Substitutions in an antibody Fv modeled against a LuxR family regulatory protein

The target is a bacterial regulatory protein of the LuxR family, possibly a single domain of it. The site is a largely helical surface with adjoining loops, where aromatic and charged side chains lie together. All structures and effects on binding described here are computational estimates, and none has been tested by experiment.

Target sequence: MKAPIAEFSRKYSLSKREQDVLTLLVSRIVNAEEISKRLGISQNTVRIHVKNINTKVGVRSKSEILSTFIGFLGTFYDIPQDLGSDLGIPLPPSARSGVDVVETN

Starting Fv sequence: VH: EVQLEESGPELVKPGASVKISCKASGYSFTFIPANWLRQKPGQGLEWIGWVFPAATSYNEKFKDKATLTADTSSSIVYMHLSSLTSDDNAVYFCTRTTRNGRLAYWGEGTLLTVSS VL: DILMTQTPLSLPVSLGDQASISCRSSQSLVNPFGNIKLEWYLQKPGQSPTLLIYKGSTRYSGVPDRFSGSGSGTDFTLKISRVEAEDLGVYYCFQLSPNTSTFGAGTKLEVK

Predicted structure:
């Protein structure tokens, strides 16, 4: 997962700390308290990093950050479409509405 | 069903610019990139670039020619082509990938003709 | 830059013949997860291209068994076991990556 995270971070101009936050999100560590402990920073600083990632990726939530990263993995690395459930992150709830997370005929 | 509707044919003068659109129906563009391709008459396919809503990548040949943008609220992607010459005469395709990166969804193509 | 070299550029056949098309990349197309990011497309006259093979050897949904892909790393082959009239057109190999994507120049499959 290291190479895709690095390439995604480069394409979206994420800072090193933002990349560290993304790495934890991809590793199923989504709780701000645990992220803050792992990185040795305050929970408010974690929240600021997540906000900055949202802005740079053009989305509004951690779930959408991960959905965008899952799309990147699928597009360029041919990773299975169920990666989101393997990561323990809820997919957006809109399969019947045609959201990009699940492609259906 | 996923369908891509490209904007209609363009006839423009040398030196002009054009903006070609590609609207997806059947699902949202938000998390899956679009690709733009070119095919000159009687020639092969050339990759121009891909676009996510907030990120792009370009073939070096087209960096000064093409600008790709996306509007996720409308499920439309755009390609702006500048400083047009007869060398830009071609059919321009938009494509969308499956979630696994396959170019499975193609527009019908937009014919661009640059003439005086 | 990844160069994709297809041979031959033109392949005349009789219907019912076997056809073989080669694609060589200047760099390995194996990604960090061991997946081969090499695809084959067919463009029939006047139509948009359609996907035949992905991951080097996997047929896309609805593609007949007479199409097969093989190869590893940098050398890839598309075979058609018995060419039919609907198989005529231009075949392209293709790779997509975050930094670059490349089509081969194409191989025109046509009747002798």
């Amino acid at each position: 997962m290291k190479a895709p995270i690095a390439e995604f971070s480069r394409k979206y101009s994420l800072s090193k700390r933002e990349q560290d936050v993304l790495t934890l999100l991809v590793s199923r560590i989504v709780n701000a308290e645990e992220i803050s402990k792992r990185l040795g920073i305050s929970q408010n600083t974690v929240r600021i990093h997540v906000k900055n990632i949202n802005t740079k990726v053009g989305v509004r939530s951690k779930s959408e950050i991960l959905s965008t990263f899952i799309g990147f993995l699928g597009t360029f690395y041919d990773i299975p479409q169920d990666l989101g459930s393997d990561l323990g992150i809820p997919l957006p709830p809109s399969a019947r509405s045609g959201v990009d997370v699940v492609e259906t005929n | 069903e996923v369908q891509l509707e490209e904007s209609g044919p363009e006839l423009v003068k040398p030196g002009a610019s054009v903006k070609i659109s590609c609207k997806a129906s059947g699902y949202s563009f938000t998390f899956i990139p679009a690709n733009w391709l070119r095919q000159k008459p009687g020639q092969g396919l050339e990759w121009i670039g891909w676009v996510f809503p907030a990120a792009t990548s370009y073939n070096e040949k087209f960096k000064d020619k093409a600008t790709l943008t996306a509007d996720t609220s409308s499920s439309i992607v755009y390609m702006h082509l500048s400083s047009l010459t007869s060398d830009d005469n071609a059919v321009y395709f938009c494509t969308r990938t499956t979630r696994n990166g396959r170019l499975a969804y193609w527009g019908e193509g937009t014919l661009l003709t640059v003439s005086s | 830059d990844i160069l994709m070299t297809q041979t031959p550029l033109s392949l005349p056949v009789s219907l019912g013949d076997q056809a073989s098309i080669s694609c060589r990349s200047s760099q390995s197309l194996v990604n960090p997860f061991g997946n081969i990011k090499l695809e084959w497309y067919l463009q029939k006259p006047g139509q948009s291209p359609t996907l035949l093979i992905y991951k080097g050897s996997t047929r896309y949904s609805g593609v007949p068994d007479r199409f097969s892909g093989s190869g590893s790393g940098t050398d890839f082959t598309l075979k058609i076991s018995r060419v039919e009239a609907e198989d005529l057109g231009v075949y392209y190999c293709f790779q997509l990556s975050p930094n670059t994507s490349t089509f081969g120049a194409g191989t025109k499959l046509e009747v002798k």

Numbering is sequential along each chain. Residues marked heavy or light belong to the antibody, and all others to the target. The starting Fv covers Phe72, Thr75, Phe76 and Tyr77, flanked by Lys11 and Asp78. Each mutant is compared with the parent sequence, meaning the best design up to that point.

1. Heavy threonine 56 to valine is combined with heavy serine 57 to tyrosine. Both original CDR-H2 residues only graze Lys11. The mutant is predicted to bind more weakly and is set aside. It has no reliable pose, so the cause is uncertain, although small polar side chains may suit the neighborhood of this lysine better.

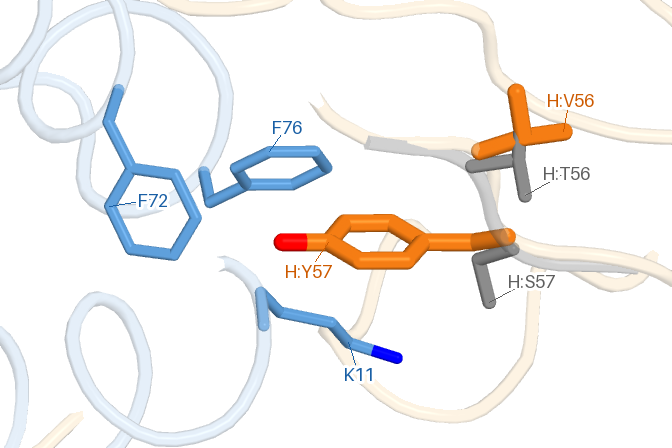
Heavy serine 57 to tyrosine and threonine 56 to valine, overlaid on the parent pose near Lys11, Phe72 and Phe76, with old side chains gray, new ones orange and target residues blue. Here and below, any dashes link polar atoms that lie close in one sampled model; only those that persist from model to model count as bonds in the text.

2. The substitutions are heavy threonine 97 to glycine, heavy arginine 99 to tyrosine and light proline 98 to alanine. Heavy Thr97 brushes Thr75, heavy Arg99 hydrogen-bonds to Thr75 and Gln81, and light Pro98 lies against Glu7, Phe72, Phe76 and Tyr77. The calculation strongly disfavors this mutant, and no dependable pose emerges. Losing the proline's aromatic packing or the arginine's contact with Gln81 could each be responsible.

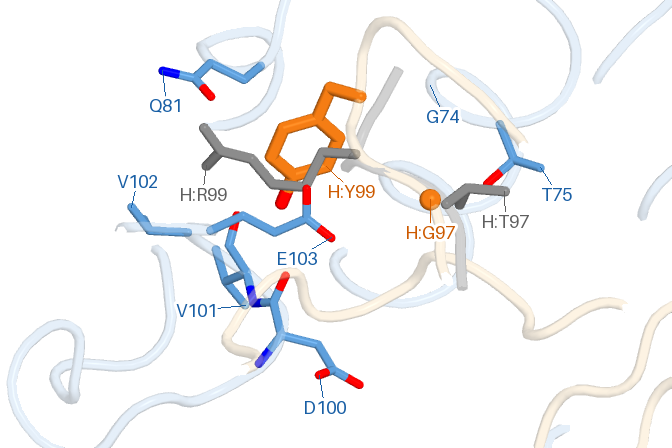
Heavy arginine 99 to tyrosine and threonine 97 to glycine, overlaid on the parent pose near Gly74, Thr75 and Gln81.

3. The heavy chain takes threonine 97 to proline, glycine 101 to phenylalanine and tyrosine 105 to arginine. The first two positions lightly touch Thr75, and the third has no consistent contact. Predicted binding is essentially unchanged, and the parent sequence stays. In a shifted pose, heavy Phe101 rests on Gly74, Thr75 and Gln81, while light Lys37 replaces light Lys55 in pairing with Asp78. The added packing may be offset by loss of the backbone hydrogen bond between heavy Arg99 and Thr75.

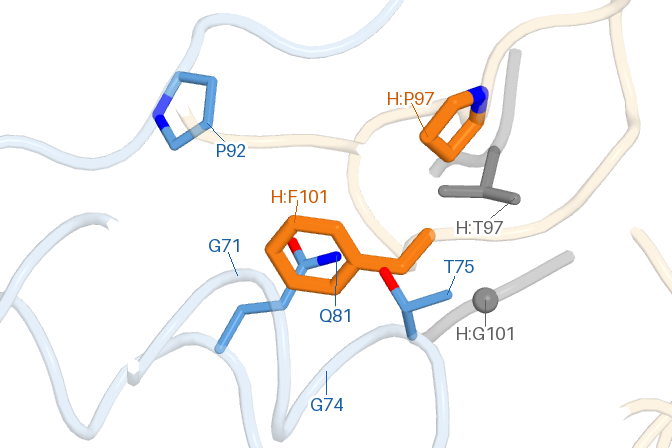
Heavy glycine 101 to phenylalanine and threonine 97 to proline near Gly74, Thr75 and Gln81, with the parent overlaid on the mutant pose.

4. Heavy serine 28 to arginine accompanies heavy tyrosine 105 to glutamine. Neither original residue holds a steady contact with the target. The mutant is predicted to bind far worse and is dropped. Its pose is unresolved, and the contacts offer no explanation.

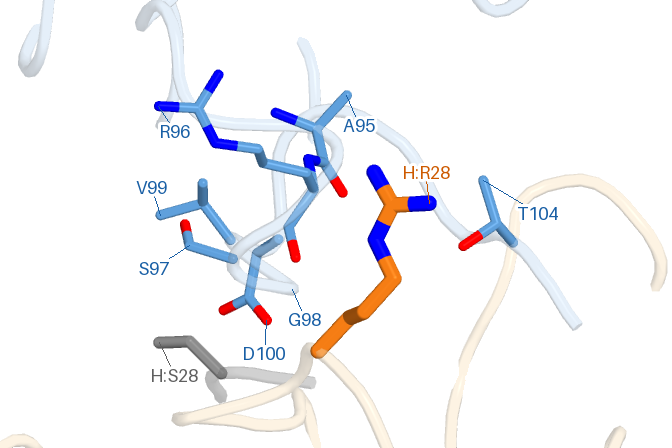
Heavy serine 28 to arginine, overlaid on the parent pose near Arg96, Ser97 and Asp100.

5. This mutant carries heavy proline 33 to arginine, phenylalanine 52 to leucine and threonine 98 to arginine. The original side chains rest on Thr75, Phe72 and Glu103, respectively. Much weaker binding is predicted, with no credible pose. Two long, charged side chains may not fit where compact ones sat, and leucine gives up an aromatic contact, but these effects cannot be separated.

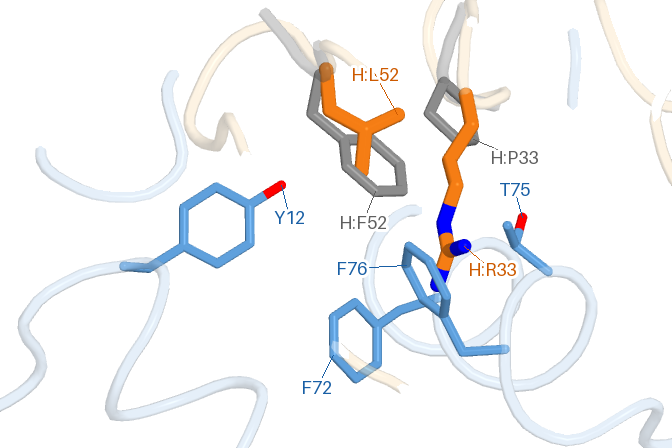
Heavy proline 33 to arginine and phenylalanine 52 to leucine, overlaid on the parent pose near Phe72, Thr75 and Phe76.

6. Heavy asparagine 100 to arginine is paired with light asparagine 99 to serine. The heavy asparagine skims Asp78 and its neighbors, and the light one hydrogen-bonds to Lys11. The mutant is predicted to bind more tightly and becomes the parent sequence. Heavy Arg100 lies against Asp78 and Pro80 and forms a salt bridge with Asp78, which light Lys55 relinquishes. Light Ser99 merely brushes Glu7. The arginine's reach and positive charge probably supply the gain, although it is not tested alone.

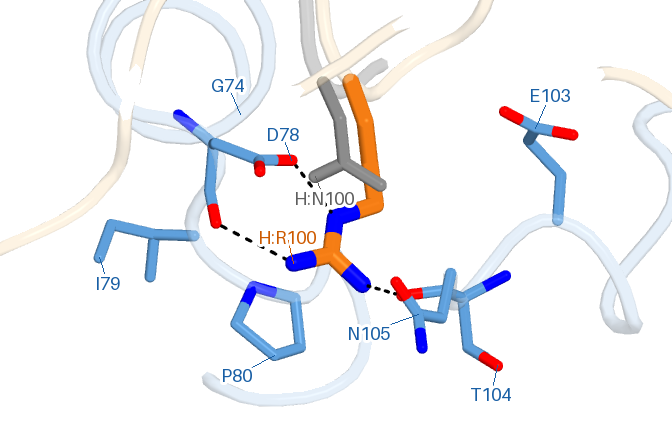
Heavy asparagine 100 to arginine beside Asp78, Ile79 and Pro80.

7. The substitutions are heavy phenylalanine 52 to glutamine and light serine 97 to tyrosine. In the current parent, the phenylalanine sits loosely among Tyr12, Thr68, Gly71, Phe72 and Thr75, and the serine grazes Phe76. The calculation heavily disfavors the pair and yields no reliable pose. Together with mutant 5, this suggests that heavy position 52 needs its ring, though crowding by the new tyrosine is also possible.

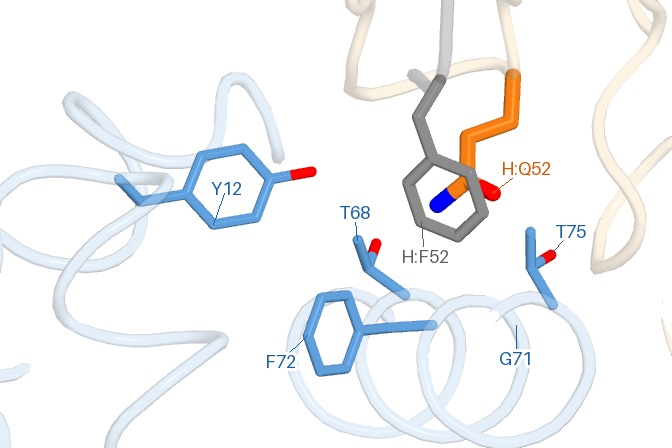
Heavy phenylalanine 52 to glutamine among Tyr12, Thr68 and Phe72.

8. Heavy glycine 101 to arginine is combined with light tyrosine 60 to serine. The glycine just reaches Gly74 and Thr75, and the tyrosine has no stable contact. This mutant is predicted to bind much worse and cannot be placed with confidence. Size alone is an unlikely explanation, since mutant 3 accommodates phenylalanine at heavy position 101. Another positive charge in this arginine-rich loop may be the difficulty.

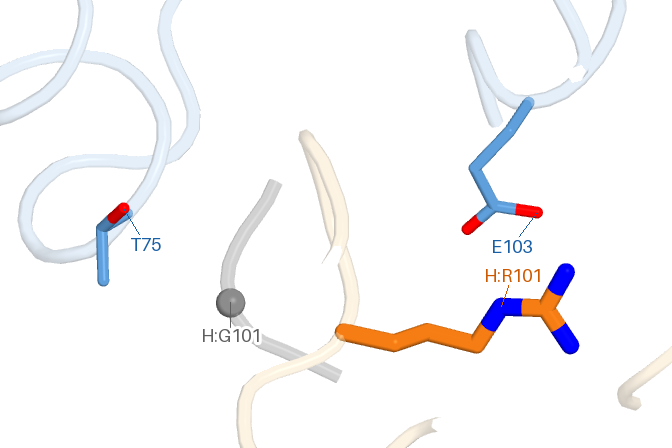
Heavy glycine 101 to arginine, overlaid on the parent pose near Thr75 and Glu103.

9. Heavy arginine 100 to glycine joins light proline 32 to isoleucine and light asparagine 35 to threonine. The arginine pairs with Asp78, the proline rests on Tyr77, and the asparagine bonds to the Tyr77 backbone and touches Asp78. Predicted binding is weaker, so the parent sequence stays. Heavy Gly100 makes a backbone hydrogen bond to Gly74, light Ile32 reaches Pro4 as well as Tyr77, and light Thr35 only grazes Asp78. Light Lys55 regains its salt bridge, apparently without making up for the lost arginine and asparagine contacts.

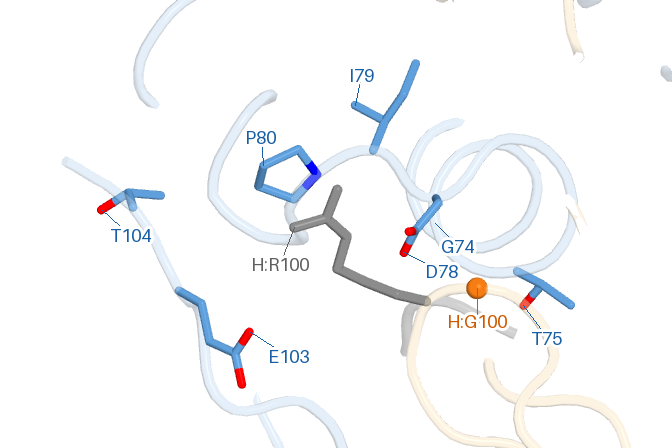
Heavy arginine 100 to glycine near Gly74, Asp78 and Pro80.

10. The heavy chain takes phenylalanine 31 to leucine and arginine 100 to asparagine. The phenylalanine covers Ser67, Thr68 and Pro92, and the arginine engages Asp78 and Pro80. The mutant is disfavored by the calculation and is not kept. Heavy Leu31 no longer reaches Pro92, while heavy Asn100 offers Asp78 a neutral hydrogen bond and light Lys55 again supplies the salt bridge. Both shorter side chains cover less of the target, which may explain the loss.

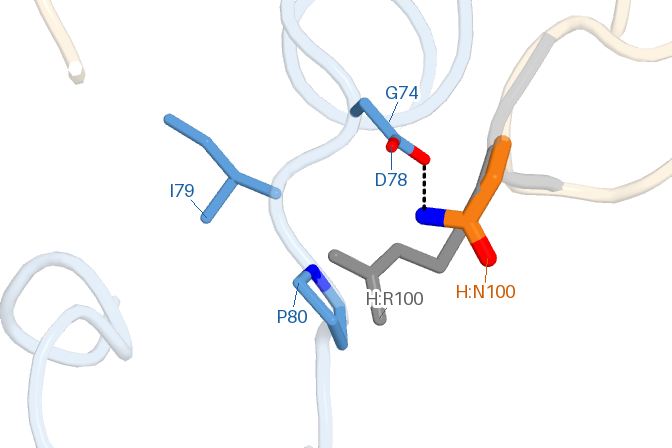
Heavy arginine 100 to asparagine near Asp78 and Pro80, with the parent overlaid on the mutant pose.

11. This mutant has heavy proline 33 to aspartate, light phenylalanine 33 to glutamine and light asparagine 35 to arginine. The proline contacts Thr75, the phenylalanine nestles among Met1, Pro4, Tyr77 and Ile79, and the asparagine bonds to the Tyr77 backbone. It is predicted to bind far more weakly, without a trustworthy pose. Placing polar or charged groups where nonpolar ones packed is a plausible cause.

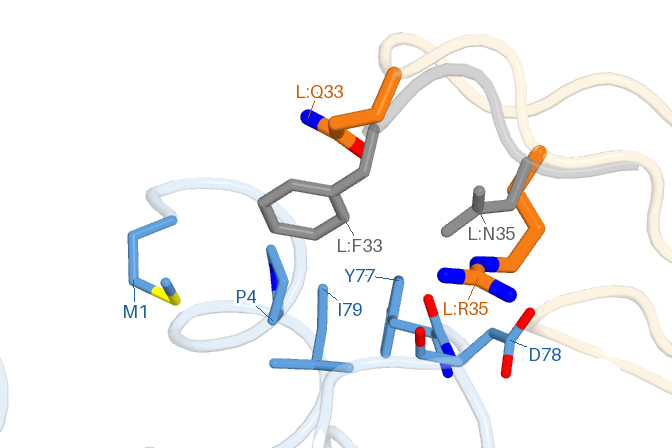
Light asparagine 35 to arginine and phenylalanine 33 to glutamine, overlaid on the parent pose near Met1, Pro4, Tyr77 and Asp78.

12. The substitutions are heavy phenylalanine 31 to tyrosine, proline 53 to tyrosine and alanine 54 to arginine. The phenylalanine covers Ser67, Thr68 and Pro92, the proline's backbone bonds to Tyr12, and the alanine skims Tyr12 and the stretch from Lys56 to Gly58. The calculation strongly favors this mutant, which becomes the parent sequence. Heavy Tyr31 keeps the same partners, and heavy Tyr53 packs against Val59 and Thr68. Heavy Arg54 lies along Val57 and Gly58, hydrogen-bonding to the backbones of Thr55 and Val57. Heavy Phe52 also settles onto Thr68 and Gly71 and bonds to Tyr12 through its backbone. The gain probably comes from CDR-H2 filling a sparsely contacted surface, though no single substitution can be credited.

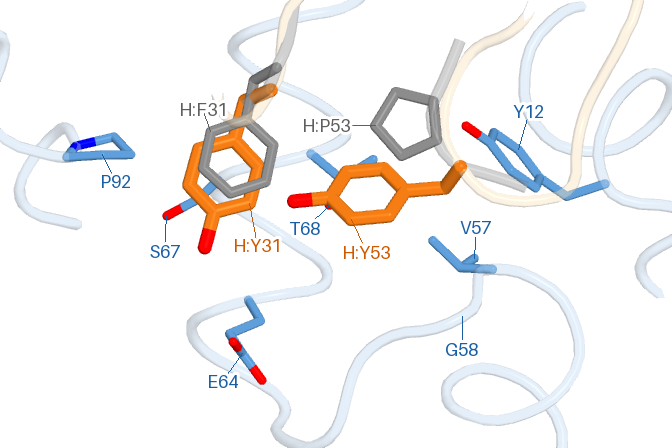
Heavy phenylalanine 31 to tyrosine and proline 53 to tyrosine near Tyr12, Val57, Ser67 and Thr68.

13. Heavy tryptophan 50 to isoleucine accompanies heavy tyrosine 105 to serine. The tryptophan lies against Lys11 and Phe76, while the tyrosine only brushes Asp100. Far worse binding is predicted, and the mutant is discarded. The Fv adopts a different pose, with heavy Ile50 on Leu83 and heavy Ser105 lacking a steady partner. The broad indole ring may be needed to hold the original orientation.

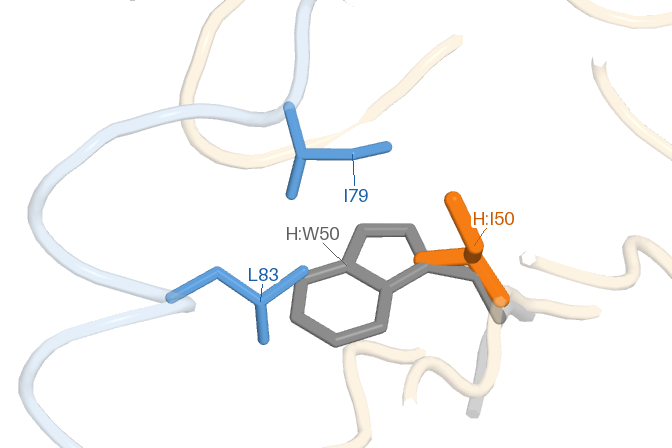
Heavy tryptophan 50 to isoleucine near Ile79 and Leu83, with the parent overlaid on the mutant pose.

14. Heavy tyrosine 53 to histidine is paired with light tyrosine 60 to alanine. The heavy tyrosine rests on Val59 and Thr68, and the light one grazes Glu103. The mutant is predicted to bind better and is adopted as the parent sequence. Heavy His53 keeps both contacts, adds Val57 and hydrogen-bonds to Thr68. Light Ala60 has no steady contact, and light Pro98 loses its backbone bond to Lys11. The smaller, polar ring likely suits this mix of valines and a threonine hydroxyl.

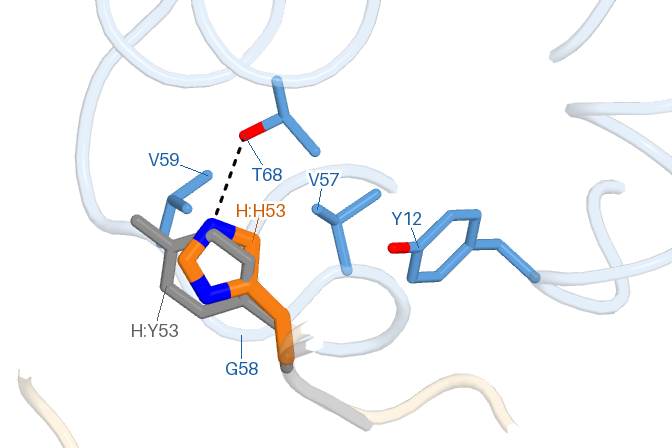
Heavy tyrosine 53 to histidine among Val57, Val59 and Thr68.

15. The heavy chain takes tyrosine 31 to arginine and arginine 100 to tyrosine. The tyrosine covers Ser67 and Thr68, while the arginine now spans Asp78, Pro80 and Glu103. The exchange is sharply disfavored by the calculation and leaves no convincing pose. Tyrosine cannot form the salt bridge to Asp78, and arginine may be a poor replacement for the ring at heavy position 31.

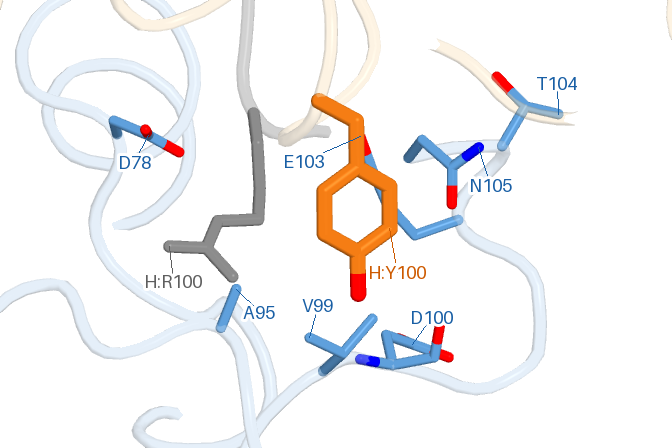
Heavy arginine 100 to tyrosine, overlaid on the parent pose near Asp78, Asp100 and Glu103.

16. Heavy threonine 98 to serine is combined with heavy glycine 101 to tyrosine. The threonine packs against and hydrogen-bonds to Glu103, and the glycine skims Gly74 and Thr75. The mutant is predicted to bind much more weakly and is not retained. Heavy Ser98 only brushes Asp100, and heavy Tyr101 finds no stable partner. The pose shifts, breaking the bonds from heavy His53 to Thr68 and heavy Arg54 to Val57. A disturbance in CDR-H3 thus seems to spread to CDR-H2.

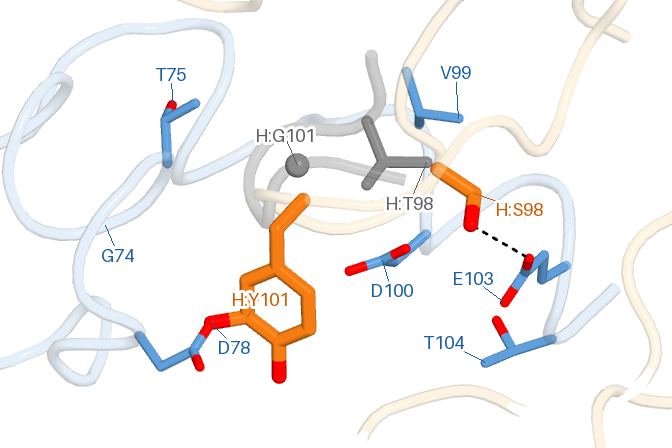
Heavy threonine 98 to serine and glycine 101 to tyrosine near Gly74, Thr75, Asp100 and Glu103.

17. The substitutions are heavy arginine 100 to asparagine, light proline 32 to valine and light serine 61 to histidine. The arginine grips Asp78, the proline touches Tyr77, and the serine has no regular contact. The calculation strongly disfavors the mutant. Light Val32 still meets Tyr77 and light His61 gains no partner, but heavy Asn100 merely grazes Asn105. The pose shifts, and CDR-H2 loses its bonds to Thr68 and Val57. As in mutants 9, 10 and 15, removal of the arginine is a likely contributor.

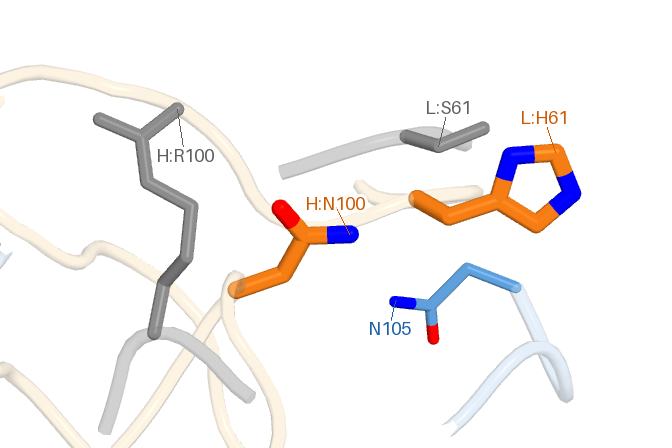
Heavy arginine 100 to asparagine near Asn105, with the parent overlaid on the mutant pose.

Mutant 14 is the best design overall. It is predicted to bind far more tightly than the starting Fv, and its interface is modeled with confidence. It differs from the start by heavy Tyr31, His53, Arg54 and Arg100 and light Ala60 and Ser99.

Final Fv sequence: VH: EVQLEESGPELVKPGASVKISCKASGYSFTYIPANWLRQKPGQGLEWIGWVFHRATSYNEKFKDKATLTADTSSSIVYMHLSSLTSDDNAVYFCTRTTRRGRLAYWGEGTLLTVSS VL: DILMTQTPLSLPVSLGDQASISCRSSQSLVNPFGNIKLEWYLQKPGQSPTLLIYKGSTRASGVPDRFSGSGSGTDFTLKISRVEAEDLGVYYCFQLSPSTSTFGAGTKLEVK

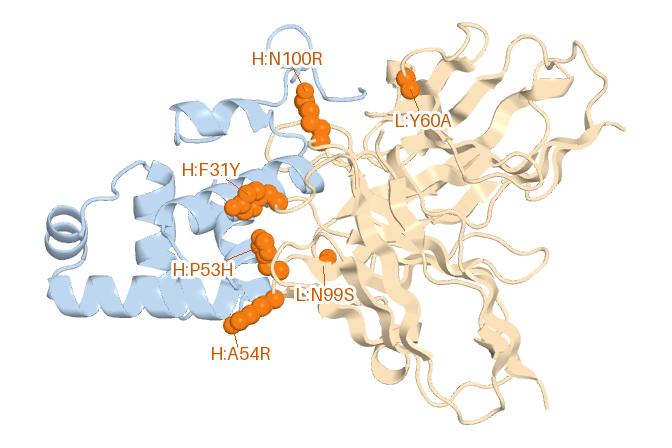
The final complex, with the target pale blue, the Fv pale orange and side chains that differ from the start as orange spheres.

The predictions favor a binder that covers the target's aromatic core with rings and compact nonpolar side chains. Heavy Trp50 and Phe52 and light Pro98 meet Phe72 and Phe76, heavy Pro33 sits on Thr75, and light Phe33 fills the patch around Tyr77 and Ile79. On one flank, they favor an aromatic ring at heavy position 31 over Ser67 and Thr68, a small hydrogen-bonding ring at heavy 53, and an arginine at heavy 54 that reaches the Thr55 backbone. On the other, they favor arginines at heavy 100 and 102 against Asp78, with heavy Thr98 at Glu103 and heavy Arg99 at Gln81.

Designs fare worse in the calculations when they remove the core rings, put a charge at heavy position 33 or replace heavy Arg100. Added bulk or charge at heavy position 101 brings no predicted benefit. Because every mutant combines substitutions, these preferences are inferences about individual positions.